# An antibody Fv against the UPF0434 protein Meso_3270

The surface this antibody covers on Meso_3270, a UPF0434 protein from Chelativorans sp., is made of loops and short helices, with leucine, proline, valine and methionine side chains lying beside charged ones. Every structure and effect described here is computed, and none comes from a binding measurement.

Target sequence: MTDGRRIERTSIDPKLLELLACPVTKGPLKWDPAKNELISAKAGLAYPVRDGVPVMLPGEARPLEPDKPRR

Starting design: VH: QVQLVQSGAEVKKPGSSVKVSCKASGGTFSSIFISWVRQAPGQGLEYLGYILLNFGWANYNEKFKGRVTITADKSTSTAYMELSSLRSEDTAVYYCARSDDDDYSFFGTFGVWGQGTMVTVSS VL: DVVMTQSPLSLPVTLGQPASISCRSSQSLVDNFGNYFLNWFQQRPGQSPRRLIYKASDRDSGVPDRFSGSGSGTDFTLKISRVEAEDVGVYYCMQLLYAPITFGQGTKLEIK

Modelled complex:
């Protein structure tokens, strides 16, 4: 219990999630429990949730897939 | 205006722990990063980690994994940094920093700094 | 870790003359929107650091316009168009894109 674990699980109170903003765009985040990620559609980033704690550094986020170019 | 006021200087023995407080006043946004940075005498700046104050979610520099704990008491708008198993090389000024009121984004991080807390580790 | 390398580490400057500080990162600091995650700080003797520049080029409120930042990808520059006595101190660049956040070694600016 030494590394900042405040949430037993990745289940996040929807009211808390409403208050959380993307650090890049200030836009809303959508929780994806299947991937354990917080999605910023506006930024095109998925922030990981590690050990129940979101990592809100943009360089640690997974880039979302752009629309596939069609050839 | 945002201010950060830190706890006073500390003298510690090797192997002990120190807990530095950082009280934020002013500011109104819920997504506030409080970051911790240290500076050994005559040296540069070294990042320790951050906490999202209103959520209690902390992230750490892996260099300090297992020794640093960052916590928050949102009822008093206070963040804490505790460093354990102290060594002489942990002697440093410890700073907290956050965004100002007008730029609460991640780009605004480190816009306001605390006054620093000197921690001296000596045998 | 992203390594931030400053040059020079010591910068004696004649009062009223320009100064230039280089900062290079081991990885690109630009995101997909063209934002640069590079800040510049000034630390006057005996004081806490003060942010001067964020997003590589945006001056903080209250920072004189003789300070300017520029750069691309991995190569960034802080310029002071005319050095004043109050500019004495150590200047740091910092990247905040990748964990952990990392600083350059610092550049000590002195009046010669």
């Amino acid at each position: 219990m030494t590394d900042g674990r405040r949430i037993e699980r990745t289940s996040i109170d929807p009211k808390l999630l409403e208050l959380l903003a993307c650090p890049v765009t200030k836009g809303p985040l959508k929780w994806d429990p299947a991937k354990n990620e917080l999605i910023s559609a506006k930024a095109g980033l998925a922030y990981p949730v590690r050990d129940g704690v979101p990592v809100m550094l943009p360089g640690e986020a997974r880039p979302l897939e752009p629309d596939k170019p069609r050839r | 205006q945002v201010q950060l006021v830190q706890s006073g200087a500390e003298v510690k023995k090797p192997g002990s722990s120190v807990k530095v407080s950082c009280k934020a006043s002013g500011g109104t946004f819920s997504s506030i990063f409080i970051s911790w940075v240290r500076q050994a005498p005559g040296q540069g700046l070294e990042y320790l980690g951050y906490i999202l104050l209103n959520f209690g979610w902390a992230n750490y520099n892996e260099k300090f994994k297992g020794r640093v704990t960052i916590t928050a008491d949102k009822s008093t708008s206070t963040a804490y940094m505790e460093l354990s198993s102290l060594r002489s090389e942990d002697t440093a000024v410890y700073y907290c920093a956050r965004s100002d009121d007008d730029d609460y984004s991640f780009f605004g991080t480190f816009g306001v700094w605390g006054q620093g807390t000197m921690v001296t580790v000596s045998s | 870790d992203v390594v931030m390398t400053q040059s020079p580490l010591s910068l004696p400057v004649t009062l009223g003359q320009p100064a230039s500080i280089s900062c290079r990162s081991s990885q690109s600091l630009v995101d997909n929107f063209g934002n640069y995650f590079l800040n510049w700080f000034q630390q006057r003797p005996g004081q806490s650091p003060r942010r001067l520049i964020y997003k590589a080029s945006d001056r903080d409120s209250g920072v004189p316009d003789r300070f300017s930042g520029s750069g691309s990808g991995t190569d960034f520059t802080l310029k002071i168009s005319r050095v004043e006595a109050e500019d004495v101190g150590v200047y740091y660049c910092m990247q905040l894109l990748y964990a952990p956040i990392t600083f350059g070694q610092g550049t000590k600016l002195e009046i010669k």

Binder residues are marked HC (heavy chain) or LC (light chain), and unmarked residues belong to the target. Numbering is sequential along each chain. Each variant is built on the template, the best design so far, and compared with it.

## Around the target's hydrophobic patch

Q: HC Phe55 rests on Leu16, Leu19 and Leu20, and HC Ser105 on Lys26. Is mutating HC phenylalanine 55 to tryptophan and HC serine 105 to tryptophan predicted to strengthen or weaken binding?

A: Neither; predicted binding stays about the same, and the template stands. HC Trp55 covers the same leucines. HC Trp105 adds Pro23 and Val24, and HC Asp101 gains a salt bridge to Lys26, without evident benefit.

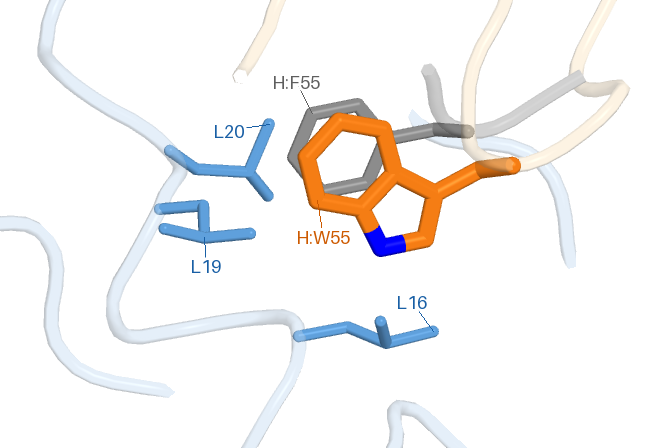
HC phenylalanine 55 to tryptophan beside Leu16, Leu19 and Leu20, with the old side chain gray, the new one orange and target residues blue. Throughout, dashed lines are the polar contacts of just the one model drawn; the text goes by what most predictions agree on, which may be fewer bonds.

Q: HC Ser31 hydrogen-bonds to the Leu19 backbone, and LC Ala99 contacts Glu60. Does HC serine 31 to tryptophan with LC alanine 99 to histidine improve, impair or maintain binding?

A: It likely maintains predicted binding, and neither mutation is kept. HC Trp31 trades its hydrogen bond for packing against Ala21 and Pro23, while LC His99 keeps Glu60 and adds Leu57. Gains and losses may cancel.

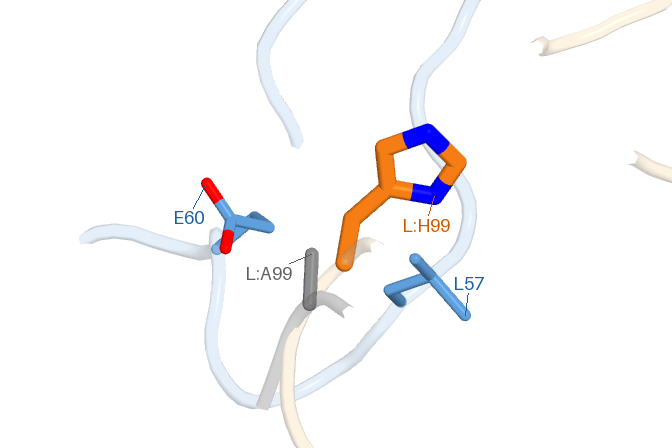
LC alanine 99 to histidine, with Leu57 and Glu60.

Q: HC Phe33 lies against Met56. How does binding shift, if at all, with HC phenylalanine 33 to tyrosine?

A: Predicted binding shifts upward, making this the template. The ring still meets Met56, so the contacts show no clear cause. In later models HC Tyr33 hydrogen-bonds to the Met56 backbone, suggesting a role for the hydroxyl.

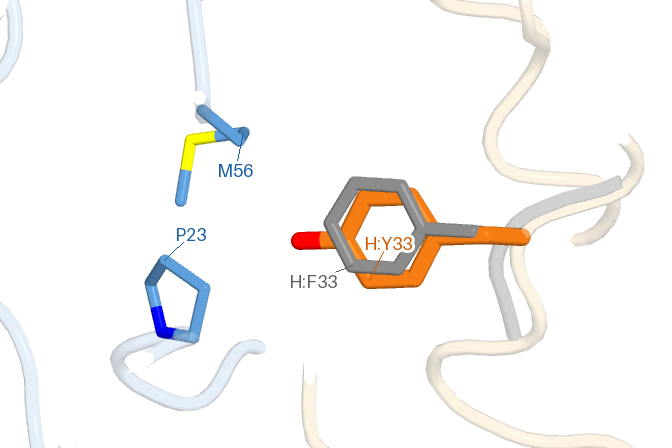
HC phenylalanine 33 to tyrosine, with Pro23 and Met56.

## CDR-L1 and the other binding loops

Q: LC Phe33 touches Ala43, and LC Tyr98 touches Gly59. Can I order LC phenylalanine 33 to tyrosine with LC tyrosine 98 to histidine without expecting to lose binding?

A: Yes, binding is predicted to improve, and both mutations join the template. LC Tyr33 hydrogen-bonds to the Lys42 and Ala43 backbones, while LC His98 has no lasting contact. Meanwhile HC Tyr33 bonds to the Met56 backbone and HC Leu52 packs against that residue. The new bonds may help, but neither mutation can be credited alone.

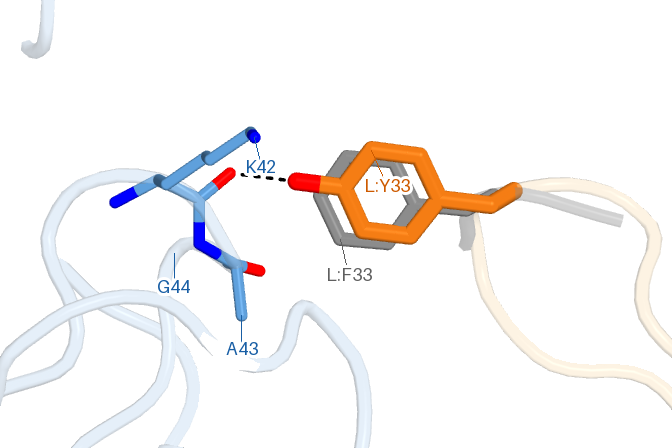
LC phenylalanine 33 to tyrosine, with Lys42, Ala43 and Gly44.

Q: LC Asp31 grazes Val24. If the binder carried LC aspartate 31 to phenylalanine, would binding get stronger?

A: No, modelled binding stays about level, so the template remains. The ring reaches Val24, Leu45, Arg70 and Arg71, but HC Tyr33 and HC Leu52 lose their recently gained Met56 contacts, perhaps offsetting this.

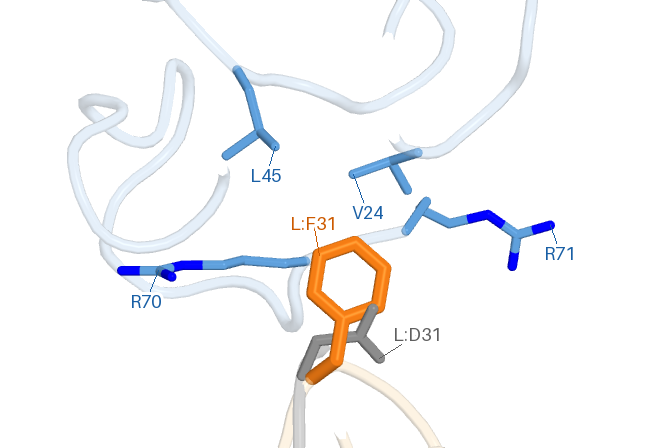
LC aspartate 31 to phenylalanine, with Val24, Leu45, Arg70 and Arg71.

Q: HC Asp100 makes no consistent target contact. Is the binder worse after HC aspartate 100 to proline?

A: No, it is predicted to bind about the same, and the mutation is set aside. Proline also stays off the target, which may explain the tolerance.

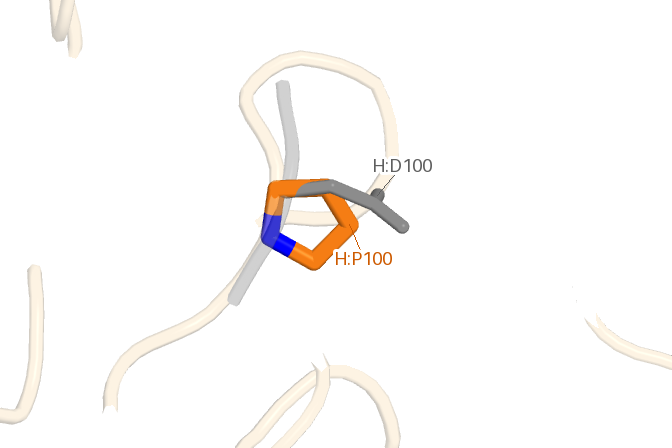
HC aspartate 100 to proline, with no target residue near enough to draw.

Q: HC Leu52 sits against Met56, and HC Ala58 brushes Val53. Is HC leucine 52 to isoleucine with HC alanine 58 to leucine predicted to strengthen or weaken binding?

A: It is predicted to weaken it greatly, and both are dropped. The complex cannot be modelled reliably, so contacts offer no explanation. Altered branching or added bulk might distort CDR-H2.

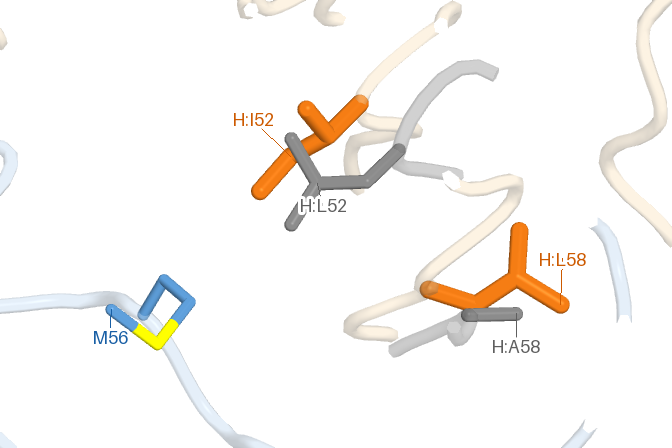
HC leucine 52 to isoleucine and HC alanine 58 to leucine, with Met56.

Q: LC Tyr33 bonds to the Lys42 and Ala43 backbones. Does LC tyrosine 33 to arginine improve, impair or maintain binding?

A: It slightly improves predicted binding and enters the template. Arginine only skims Val24 and Ala43 here, leaving the gain unexplained, though later models show it bonding to the Lys42 backbone.

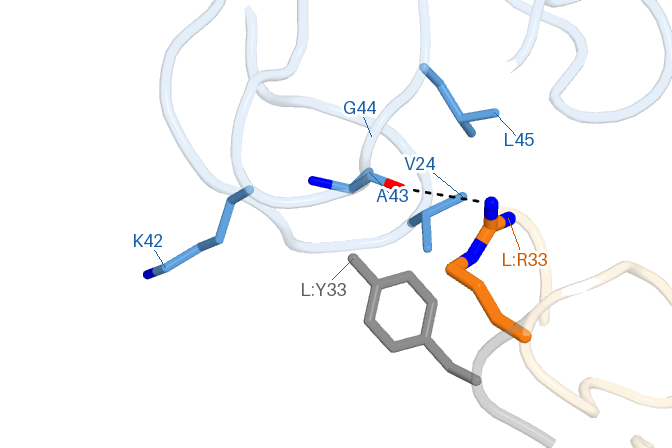
LC tyrosine 33 to arginine, with Val24 and Lys42 through Leu45.

## CDR-L3 and CDR-H3

Q: LC His98 has no stable target partner. How does binding shift, if at all, with LC histidine 98 to lysine?

A: Computed binding shifts downward, so histidine stays. Lysine hardly reaches Gly59, while HC Ser31 loses a hydrogen bond to Ala21 and HC Asp103 its salt bridge to Lys26. The harm may be indirect.

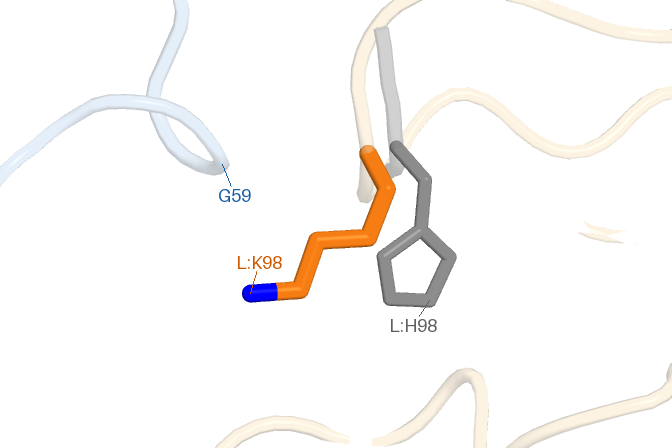
LC histidine 98 to lysine, with Gly59.

Q: HC Tyr104 leans on Lys26. Can I order HC tyrosine 104 to serine without expecting to lose binding?

A: Yes, predicted binding improves slightly, and this becomes the template. Serine scarcely meets Lys26, suggesting that a bulky ring is unnecessary beside this flexible, charged side chain.

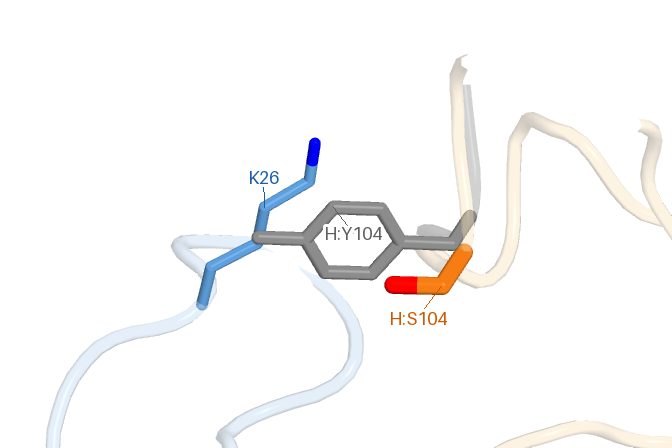
HC tyrosine 104 to serine, with Lys26.

Q: LC His98 still lacks a regular contact. If this updated template carried LC histidine 98 to lysine, would binding get stronger?

A: No, it is again predicted to weaken, and lysine is rejected. It grazes Gly59 as before, but the Lys26 salt bridge is not lost, so that cannot explain both results.

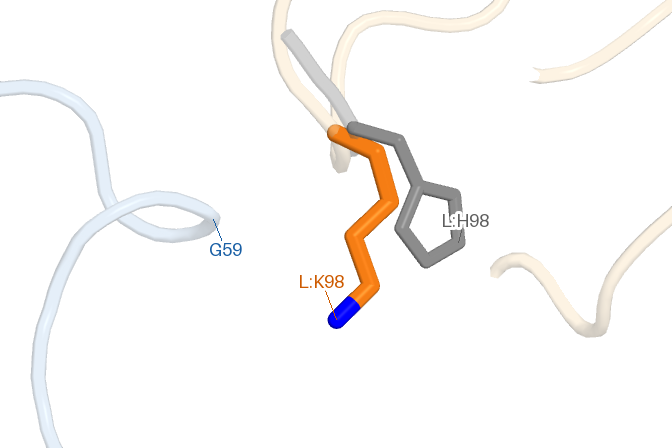
LC histidine 98 to lysine, beside Gly59.

Q: LC Leu96 does not regularly touch the target. Is the binder worse after LC leucine 96 to asparagine?

A: Yes, it is predicted to bind worse, so leucine stays. Asparagine brushes Pro58, while Met56 loses its HC Tyr33 hydrogen bond and HC Leu52 packing, and Lys26 its salt bridge. Leucine may support the loops from within.

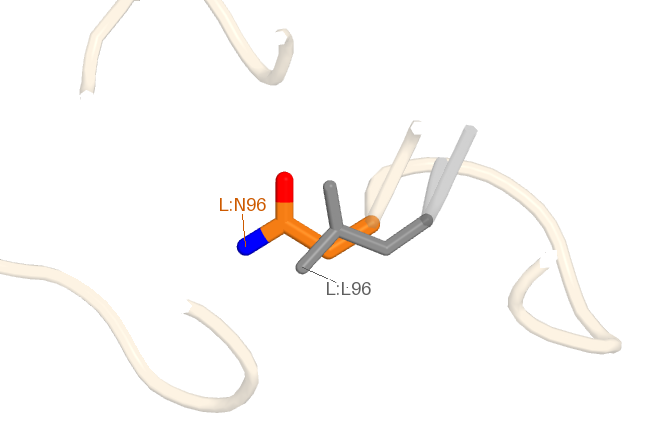
LC leucine 96 to asparagine, with no target residue near enough to draw.

Q: LC Leu97 now only skims Gly59. Is LC leucine 97 to phenylalanine predicted to strengthen or weaken binding?

A: It is predicted to weaken it and is discarded. Phenylalanine packs against Pro58 and Gly59 and makes a backbone hydrogen bond with Gly59, but the same Met56 contacts disappear. The larger ring may nudge the target away from the HC.

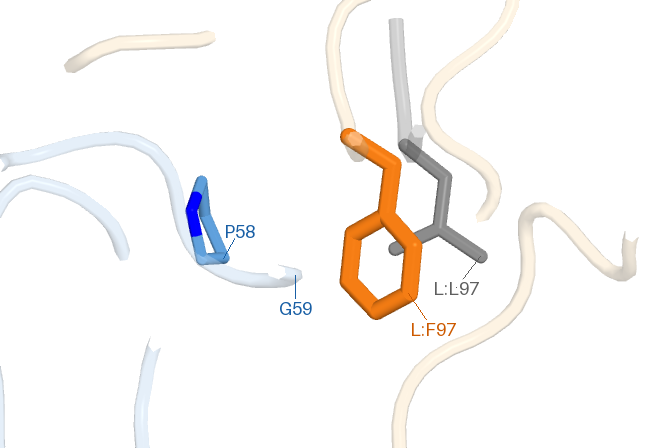
LC leucine 97 to phenylalanine, with Pro58 and Gly59.

## Around target Pro58, Lys42 and Lys26

Q: LC Asn32 has no persistent contact, and LC Phe37 rests on Pro58. Does LC asparagine 32 to proline with LC phenylalanine 37 to tryptophan improve, impair or maintain binding?

A: It is expected to impair binding, and neither is kept. LC Pro32 grazes Leu45 and Pro63, and LC Trp37 adds Val24, but HC Phe106 leaves Pro58 and the hold on Met56 loosens. Either loop stiffening or crowding could be responsible.

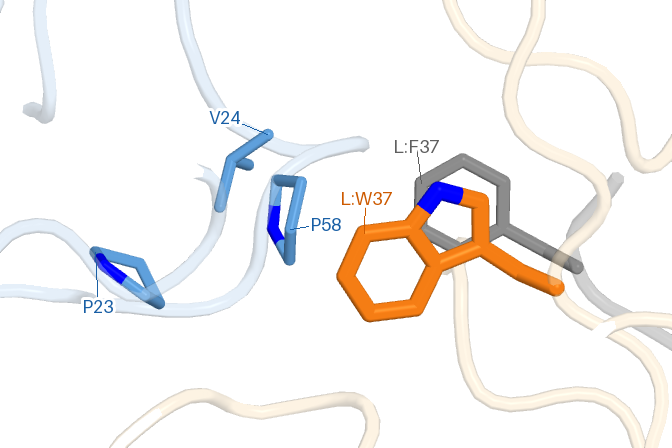
LC phenylalanine 37 to tryptophan, with Pro23, Val24 and Pro58.

Q: LC Arg33 bonds to the Lys42 backbone. How does binding shift, if at all, with LC arginine 33 to histidine?

A: Predicted binding hardly shifts, and arginine stays. Histidine bonds to the Ala43 backbone instead, so hydrogen bonding may matter more here than charge.

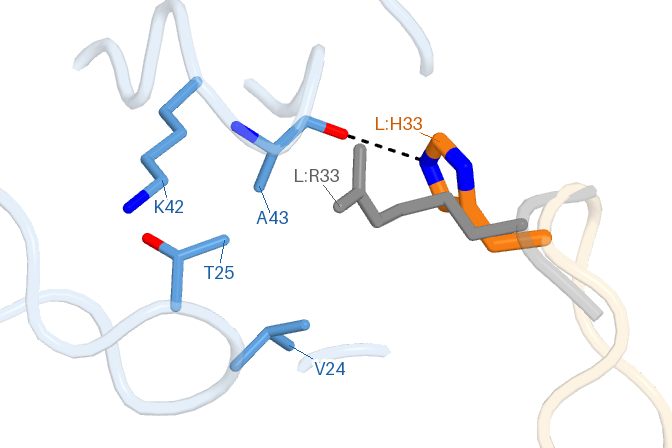
LC arginine 33 to histidine, with Val24, Thr25, Lys42 and Ala43.

Q: HC Ser104 lightly touches Lys26. Can I order HC serine 104 to aspartate without expecting to lose binding?

A: Yes, predicted binding holds steady, though the template keeps serine. Aspartate forms a salt bridge with Lys26, but the cost of shedding water from both charges may cancel the attraction.

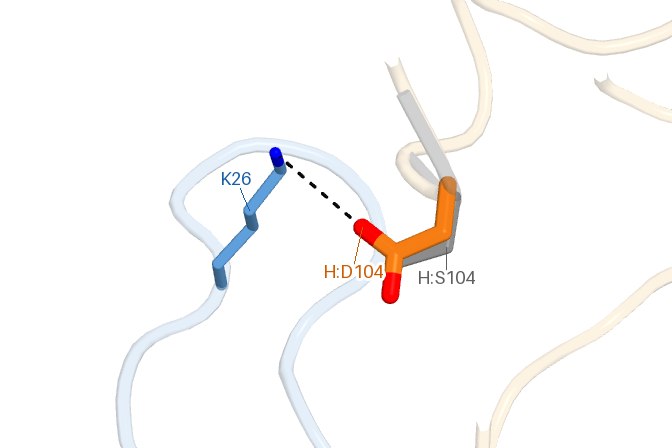
HC serine 104 to aspartate, with Lys26.

Q: LC Leu97 grazes Gly59, and LC His98 has no firm contact. With LC leucine 97 to phenylalanine and LC histidine 98 to lysine together, would binding get stronger?

A: No, modelled binding weakens, as with each alone, and the template stands. Both residues engage Gly59, but HC contacts with Met56 and Pro58 are lost, apparently a poor trade.

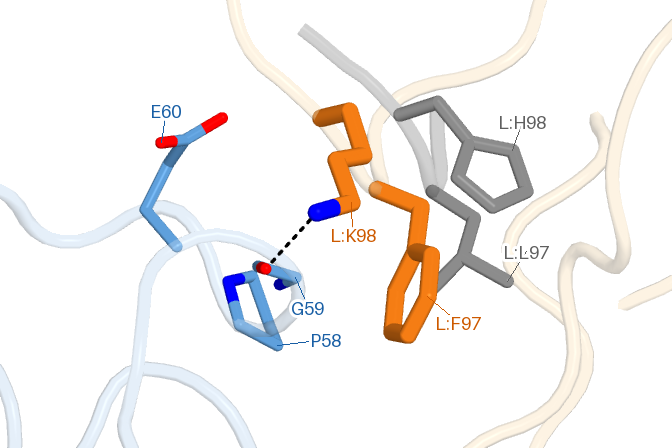
LC leucine 97 to phenylalanine and LC histidine 98 to lysine, with Pro58, Gly59 and Glu60.

## The whole interface

The best design carries HC Tyr33, HC Ser104, LC Arg33 and LC His98. It is predicted to bind far better than the start, with moderate confidence in its modelled interface.

Final design: VH: QVQLVQSGAEVKKPGSSVKVSCKASGGTFSSIYISWVRQAPGQGLEYLGYILLNFGWANYNEKFKGRVTITADKSTSTAYMELSSLRSEDTAVYYCARSDDDDSSFFGTFGVWGQGTMVTVSS VL: DVVMTQSPLSLPVTLGQPASISCRSSQSLVDNRGNYFLNWFQQRPGQSPRRLIYKASDRDSGVPDRFSGSGSGTDFTLKISRVEAEDVGVYYCMQLLHAPITFGQGTKLEIK

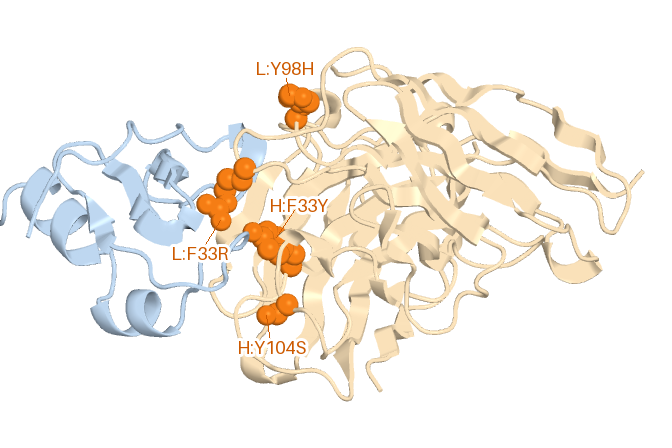
The final complex, with the target pale blue, the binder pale orange and side chains that differ from the start as orange spheres.

The predictions favor an aromatic cover for the hydrophobic patch: HC Phe55 on Leu16, Leu19 and Leu20; HC Trp57 on Leu20, Val53 and Pro54; HC Phe106 on Pro23, Leu57 and Pro58; HC Phe107 on Val24; and LC Phe37 on Pro58. At Met56 they favor rings that can also hydrogen-bond, HC Tyr33 and HC Tyr50, beside HC Leu52.

At the edges, they favor a hydrogen-bond donor at LC position 33 and a small polar residue at HC position 104, with HC Asp103 pairing with Lys26. They disfavor LC Asn96, LC Phe97 and LC Lys98, the pairing of LC Pro32 with LC Trp37, and especially HC Ile52 with HC Leu58. Extra contacts bring no predicted gain when the hold on Met56 loosens in exchange.